Researcher: The target is an ArnR1-like winged helix-turn-helix domain-containing protein from a Desulfurococcaceae archaeon: MMKRCIHDVVYDILLSITNAGRPLKSRVCLASNLPLDRCERLLKVMEEYGLIYSRIIEGRRVYVLTERGYQYMGIYESLRDIFPLHYKPT

The starting nanobody, numbered sequentially along its chain, is: QVQLQESGGGLVQPGGSLRLSCAASGRTGSAVANSWFRQAPGKEREFVAVATRSTGYKFYADSVQGRFTVSRDDAKNTVYLQMNSLKPEDTAVYYCAILYEPSPRDYEEYWGQGTQVTVSA

Predicted complex (target, then binder):
């Protein structure tokens, strides 16, 4: 199987935030399969580029997708539909 | 102020269908995403579905994919969740949420009070 490229990792993070009832940084980074320090740096970049934003809720940082974040997910999924062979593990 | 009112919940037999509605009042523009969540007793709130306004992107939780469909009626400022092939595990309080971006990068999130869906064997 091919290793994840950066777009796969970004998509996985966006997906984990979307699916979480409360997308805390620790939960999102655990789901990313990245070392914590690398995940934190990537989250900062994703927020700088407007894919996500964060808010402090009850003393904890929670992430939310922006419209650009959802757009990223849709574009990624369209590419995967066109060329699915690199993602299928069979 | 934006207020969300869910409706259309009820008691239904397994295999049945319901259509939930989420009517928004107080604002008609700047919504960027409409989401549905649900919470069963004793469980964490879980994501169900989302629809974006500008790109028309829709995404569903694995547990409901193929059975639920989200849609919008902009003229009525209302979002719908069509729930087909209902199962007992779909029993929950269903909440709608709307994300607004009234100014660039200025996000406001609003939640409804919930509507009960019960699927009894």
């Amino acid at each position: 199987m091919m290793k994840r490229c950066i777009h796969d990792v970004v998509y996985d993070i966006l997906l984990s935030i979307t699916n979480a009832g409360r997308p805390l940084k620790s939960r999102v980074c655990l789901a990313s399969n990245l070392p914590l320090d690398r995940c934190e740096r990537l989250l900062k970049v994703m927020e700088e580029y407007g894919l996500i934003y964060s808010r402090i809720i009850e003393g904890r940082r929670v992430y939310v997708l922006t419209e650009r974040g959802y757009q990223y997910m849709g574009i990624y999924e369209s590419l995967r539909d066109i060329f699915p062979l690199h993602y299928k593990p069979t | 102020q934006v207020q969300l009112q869910e409706s259309g919940g009820g008691l239904v037999q397994p295999g049945g269908s319901l259509r939930l509605s989420c009517a928004a009042s107080g604002r008609t523009g700047s919504a960027v995403a409409n989401s549905w969540f649900r919470q069963a007793p004793g469980k964490e709130r879980e994501f169900v579905a989302v629809a974006t306004r500008s790109t028309g992107y829709k995404f569903y939780a694995d547990s409901v994919q193929g059975r639920f469909t989200v849609s919008r009626d902009d003229a009525k400022n209302t979002v719908y969740l069509q729930m087909n092939s209902l199962k007992p595990e779909d029993t929950a309080v269903y909440y709608c949420a709307i994300l607004y971006e009234p100014s660039p990068r200025d996000y406001e999130e609003y939640w409804g009070q919930g509507t009960q869906v019960t699927v009894s064997a």

Modeller: All the structures and binding effects we discuss are computed predictions, not measurements.

Researcher: What does L99I+E109Q do in the binder's CDR3?

Modeller: L99 only grazes the target's Y53, V64 and L65, and E109 grazes its R55. The predicted effect is negative. I99 rests against target V64 and Y70, while Q109 still only brushes R55. The added packing doesn't explain the decline.

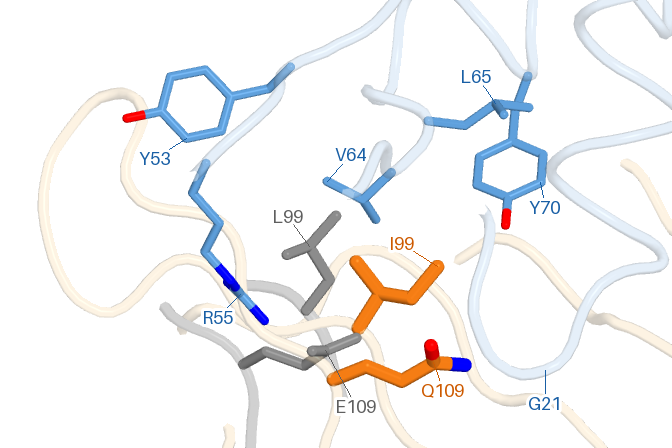
L99I+E109Q is shown with old side chains gray, new ones orange and target residues, including Y53, R55, V64 and Y70, blue. Throughout, dashed lines are the polar contacts of just the one model drawn; a bond that most other predictions lack is treated as absent in the text.

Researcher: What about V50A+Y107I?

Modeller: V50 in CDR2 lies against target Y70, and Y107 in CDR3 against target Y53 and T66. This pair has a negative predicted effect relative to the start. No reliable pose emerges, so lost packing from the smaller side chains is only a guess.

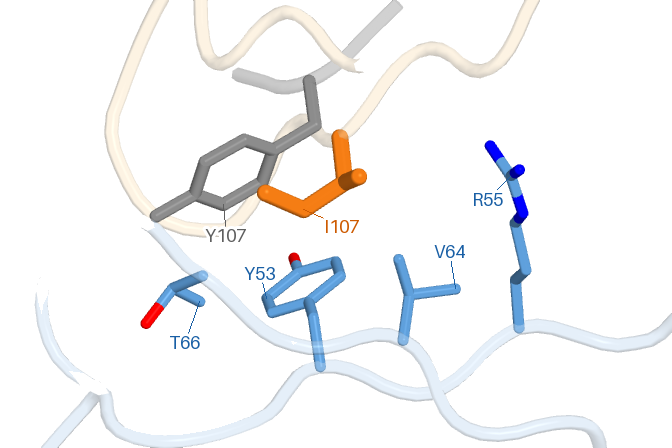
Y107I is shown near target Y53, R55, V64 and T66.

Researcher: And Y107I alone, replacing that ring against target Y53 and T66?

Modeller: The prediction is negative here too. I107 keeps Y53 but loses T66. Some contacts form elsewhere, but binder Y57 lets go of target E77. Isoleucine branches close to the backbone and may fit this surface poorly.

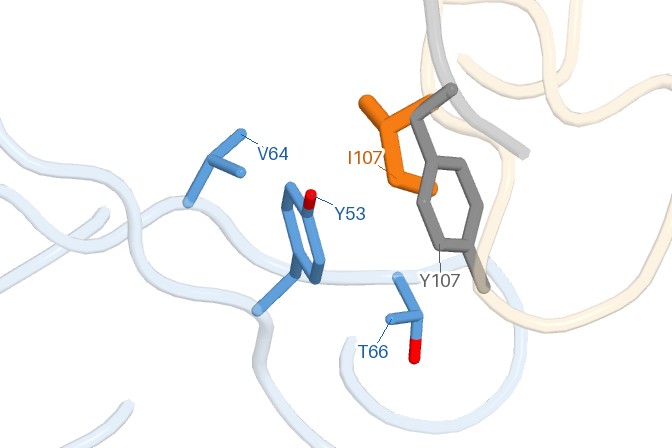
Y107I appears beside target Y53, V64 and T66.

Researcher: How does A31I+Y57R fare?

Modeller: A31 in CDR1 has no stable contact. Y57 in CDR2 lies along the target helix bearing Y70, M73, G74 and E77, and hydrogen-bonds to E77. The predicted effect is strongly negative, so the start remains the running best. The complex can't be placed with confidence. Losing a ring that lies over tiny G74 is a plausible cause, though neither swap is isolated.

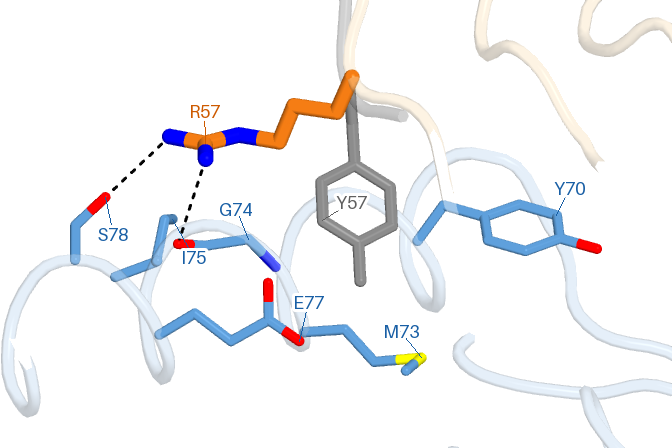
Y57R is drawn with target Y70, M73, G74 and E77.

Researcher: What happens with A33I+F59L?

Modeller: A33 in CDR1 touches target Y70, and F59 in CDR2 sits against target L15 and T18. The predicted effect is positive, making this the running best. I33 reaches target T66 and E67 as well as Y70, while L59 only skims L15, T18 and M73. The larger residue at 33 may fill spare room, but either swap could be responsible.

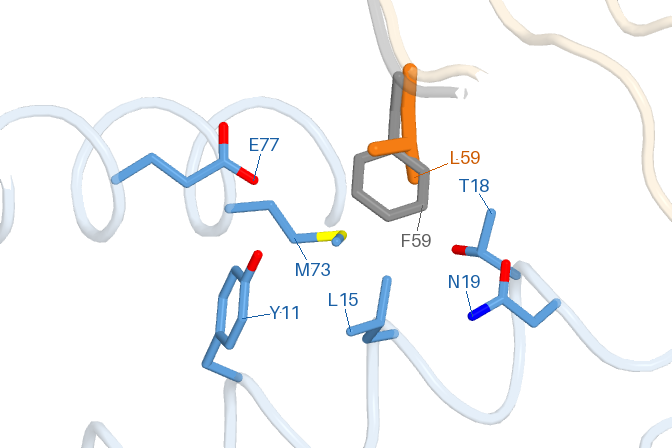
F59L is shown among target L15, T18, N19 and M73.

Researcher: With those two carried forward, what does Y107L do?

Modeller: The tyrosine still rests on target Y53 and T66, and replacing it leaves the prediction about level, so it stays. L107 holds both contacts, although binder L99 loses its packing on Y53. Leucine's shape apparently serves here without a ring or hydroxyl.

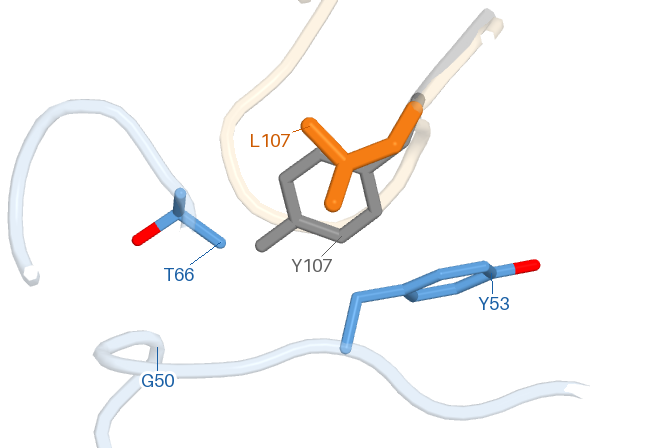
Y107L appears with target G50, Y53 and T66.

Researcher: What about N34S in CDR1?

Modeller: N34 makes no lasting contact with the target. The swap comes out positive in the prediction and joins the running best. S34 makes no lasting contact either, and binder T55 loses its packing on target Q71, so the contacts don't explain the gain. Serine might help the neighbouring loop settle.

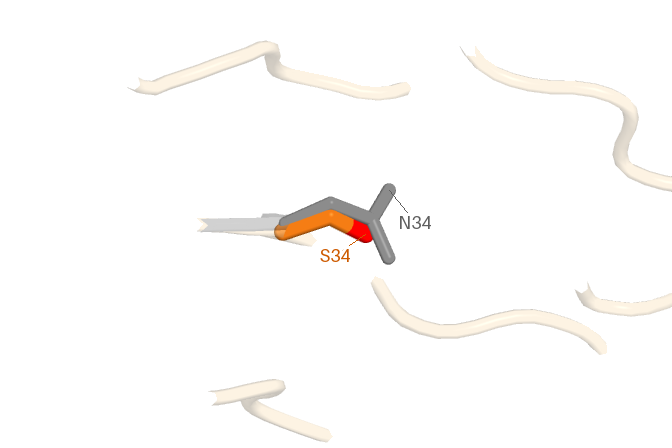
N34S is shown with no target residue close enough to draw.

Researcher: And E109L on that background?

Modeller: In the running best, E109 forms a salt bridge with target R55. The predicted effect is negative. Leucine only brushes target Y53 and V64, probably giving up the charge pair for too little packing in return.

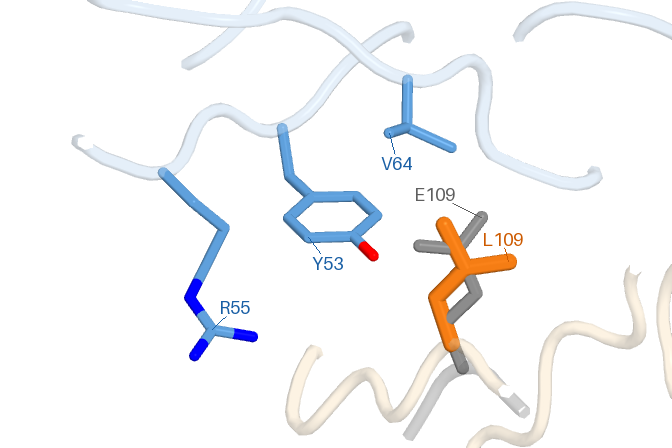
E109L is drawn beside target Y53, R55 and V64.

Researcher: What comes of Y57W+Y107N?

Modeller: Y57 covers the target helix from Y70 to E77, and Y107 covers target Y53 and T66. Replacing both has a large negative predicted effect, with no trustworthy pose. Tryptophan may be too bulky, or asparagine too short and polar, but their shares can't be separated.

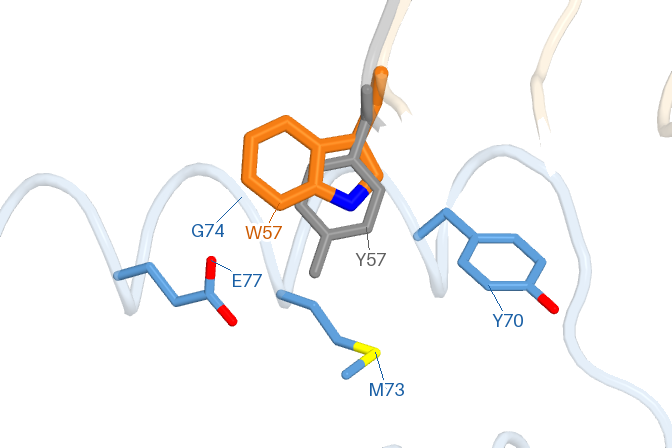
Y57W is shown with target Y70, M73, G74 and E77.

Researcher: How about Y57S+L59K?

Modeller: Y57 has its helix contacts, including the hydrogen bond to target E77, and L59 now rests on target T18. The prediction is negative. S57 has no stable contact, while K59 lies against target Y70 and M73 and forms a salt bridge with E77. Lysine seems to take over part of the tyrosine's site without making up for the ring.

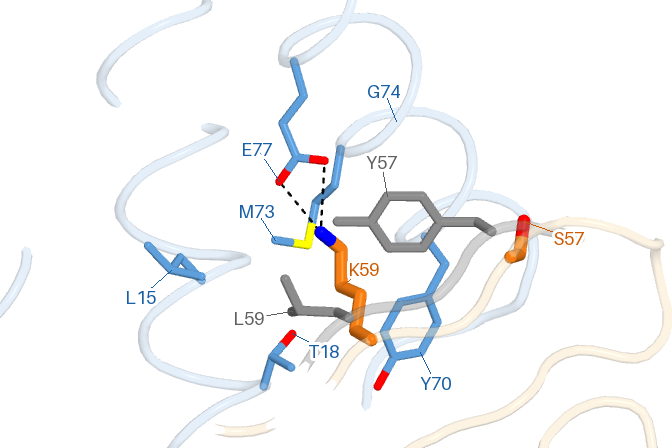
Y57S+L59K appears with target T18, Y70, M73 and E77.

Researcher: What if L59W alone replaces the leucine on target T18?

Modeller: That is strongly negative in the prediction. W59 settles on target Y70, M73 and G74 and hydrogen-bonds to E77. Binder Y57 loses M73 and E77 and picks up target Q71. The big ring probably competes with Y57 for the same surface, so its new contacts come at its neighbour's expense.

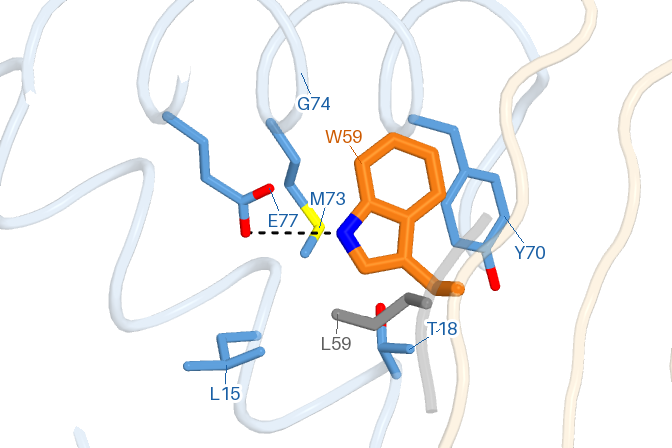
L59W is drawn among target T18, Y70, M73, G74 and E77.

Researcher: What does T52I+L59D give?

Modeller: T52 in CDR2 touches target Y70, and L59 touches target T18. A strongly negative effect is predicted, and the pose is too uncertain to read. Aspartate may be unwelcome on a partly nonpolar patch near target E77, but this pair doesn't isolate it.

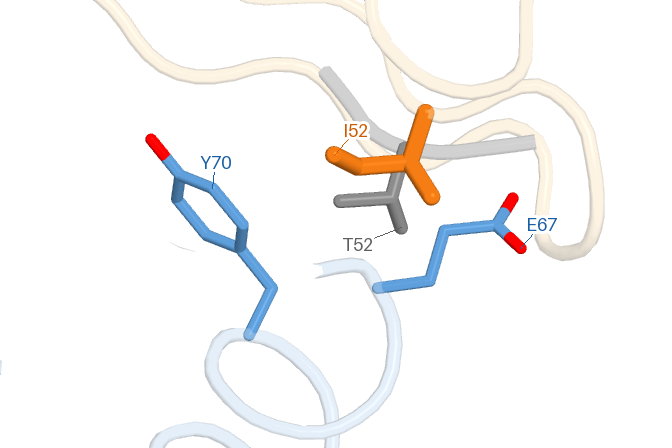
T52I is shown beside target E67 and Y70.

Researcher: And Y107M, at the contact with target Y53 and T66?

Modeller: Its predicted effect is negative. M107 keeps both partners and binder L99 loses Y53, just as with leucine, so these contacts don't explain the difference. Methionine's more flexible chain may cost more to hold in place.

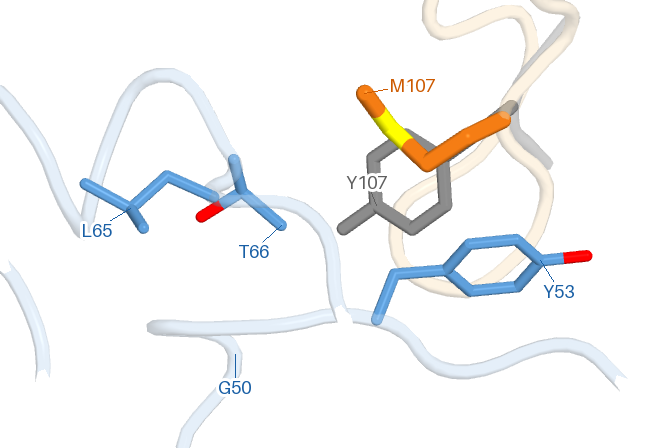
Y107M appears near target G50, Y53, L65 and T66.

Researcher: How does the V32H+E109Y mutant do?

Modeller: V32 in CDR1 leans on target E67, and E109 pairs with target R55. The predicted effect is roughly neutral, and neither swap is kept. H32 still meets E67, while Y109 lies against target R55 and V64. Ring packing may offset the lost salt bridge in a way leucine doesn't, though histidine could also contribute.

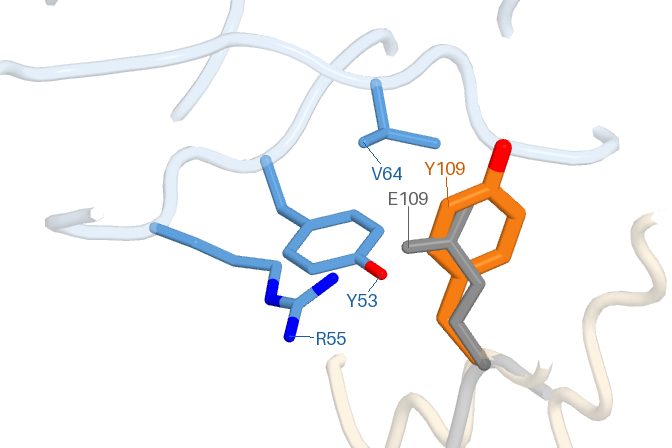
E109Y is drawn with target Y53, R55 and V64.

Researcher: What about T52V+L59F?

Modeller: T52 sits on target Y70 and L59 on target T18. The prediction hardly moves, so the running best stands. V52 touches target E67 and Y70, and F59 touches L15, T18 and M73. Meanwhile binder R53 loses a backbone hydrogen bond to E67, and binder Y57 loses M73, so gains and losses may cancel.

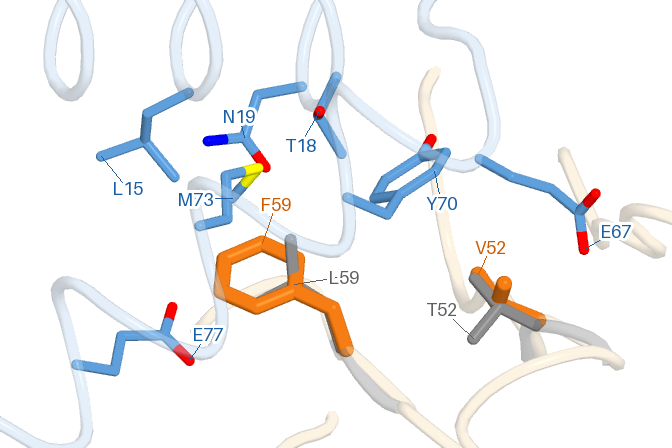
T52V+L59F is shown with target L15, T18, E67, Y70 and M73.

Researcher: And R53K+R105K?

Modeller: R53 in CDR2 hydrogen-bonds through its backbone to target E67, and R105 in CDR3 bonds to the backbone of target E48. Little change is predicted, and the arginines stay. Both lysines keep those bonds, which suggests that neither contact needs arginine specifically.

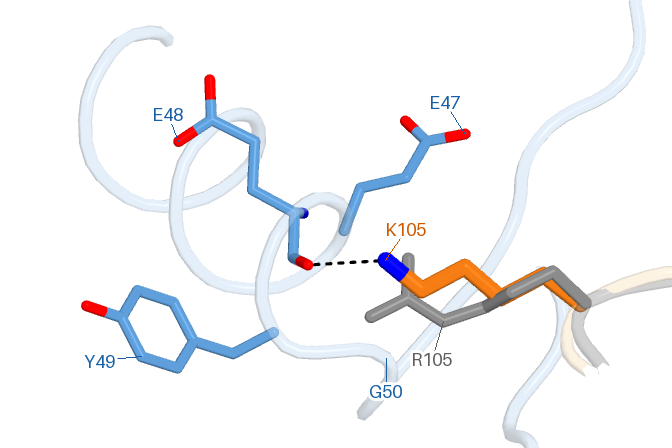
R105K appears beside target E47, E48, Y49 and G50.

Researcher: What happens with Y57R+Y107R?

Modeller: Y57 spans target Y70, M73, G74 and E77, and Y107 meets target Y53 and T66. The predicted effect is large and negative. R57 keeps G74 and forms a salt bridge with E77, but loses Y70 and M73. R107 keeps both partners, while binder R53 and R105 lose their hydrogen bonds. A charge pair seems a poor substitute for ring packing, though both swaps may share the blame.

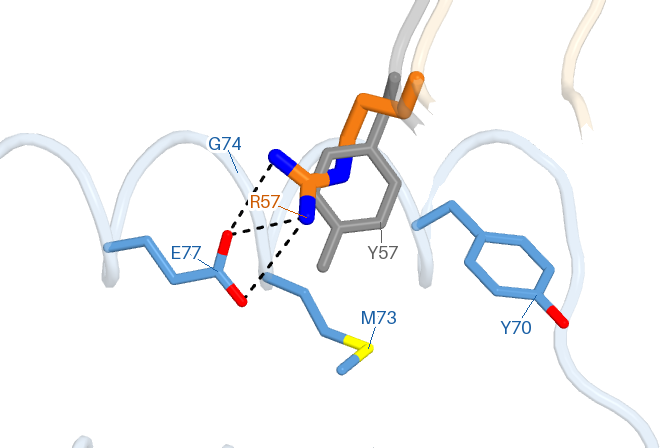
Y57R is drawn against target Y70, M73, G74 and E77.

Researcher: What does Y57N+L59S do?

Modeller: It replaces the same ring on the target's Y70 helix and the leucine on target T18. The prediction is strongly negative, with no dependable pose. Two small polar side chains probably leave too little nonpolar surface to cover this patch.

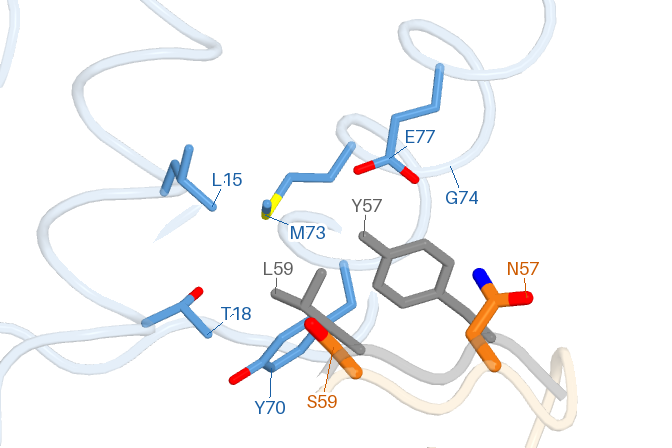
Y57N+L59S is shown near target L15, T18, Y70, M73 and E77.

Researcher: How about I33V+T52I?

Modeller: I33 touches target T66, E67 and Y70, and T52 touches only Y70. The predicted effect is positive, and this mutant becomes the running best. V33 gives up T66, while I52 spreads over target E67, Y70 and Q71. Binder S54, L59 and R105 gain packing on target E67, M73 and G50 respectively, though framework R45 and F47 lose their contacts with target G21 and N19.

Trimming one side chain may make room to enlarge the other, but neither is tested alone. Since T52I is compatible with a gain here, aspartate looks the likelier problem in T52I+L59D, although crowding between binder I33 and I52 is also possible.

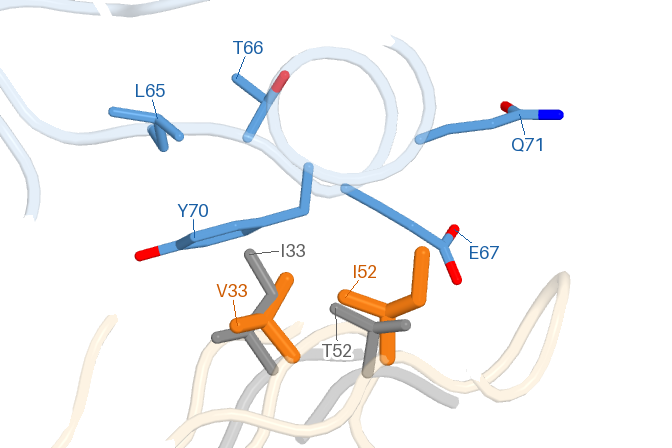
I33V+T52I appears with target T66, E67, Y70 and Q71.

Researcher: Which design is best overall?

Modeller: That one, which carries A33V+N34S+T52I+F59L relative to the start. Their combined predicted effect is strongly positive, and the interface is modelled with confidence. Its sequence is: QVQLQESGGGLVQPGGSLRLSCAASGRTGSAVVSSWFRQAPGKEREFVAVAIRSTGYKLYADSVQGRFTVSRDDAKNTVYLQMNSLKPEDTAVYYCAILYEPSPRDYEEYWGQGTQVTVSA

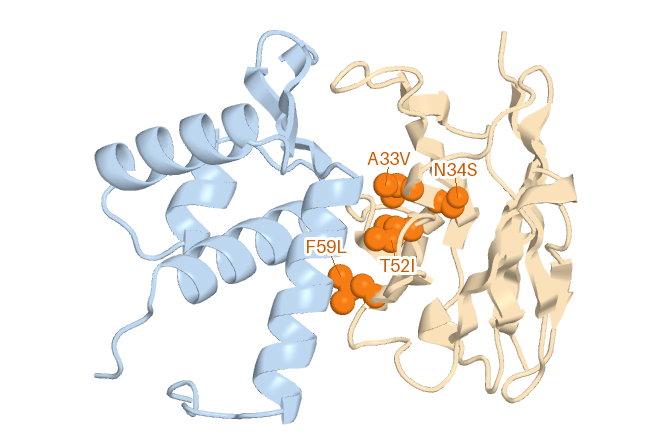
The final complex is shown with the target pale blue, the binder pale orange and the side chains that differ from the start as orange spheres.

Researcher: So what does this target want from a binder?

Modeller: The predictions favor close, largely nonpolar packing along the target helix from E67 to E77. Binder V33, V50 and I52 gather around target Y70, while binder R53 and S54 hydrogen-bond to E67. Tyrosine is preferred at binder position 57, where it offers both a flat ring and a hydrogen bond to target E77. Every mutant replacing it fares worse, although each carries a second swap.

Beside it, position 59 suits leucine and appears to tolerate phenylalanine. Position 107 favors tyrosine or leucine against target Y53 and T66. Position 109 suits a glutamate paired with target R55, with tyrosine a possible alternative. Serine is favored over asparagine at 34, despite having no steady contact.

The predictions argue against tryptophan at 59, isoleucine or methionine at 107, and leucine at 109. Charged or small polar residues at 57 and 59 also look unfavorable, on the evidence of paired swaps. A new salt bridge or hydrogen bond doesn't appear to pay when it costs the binder Y57's packing on the helix.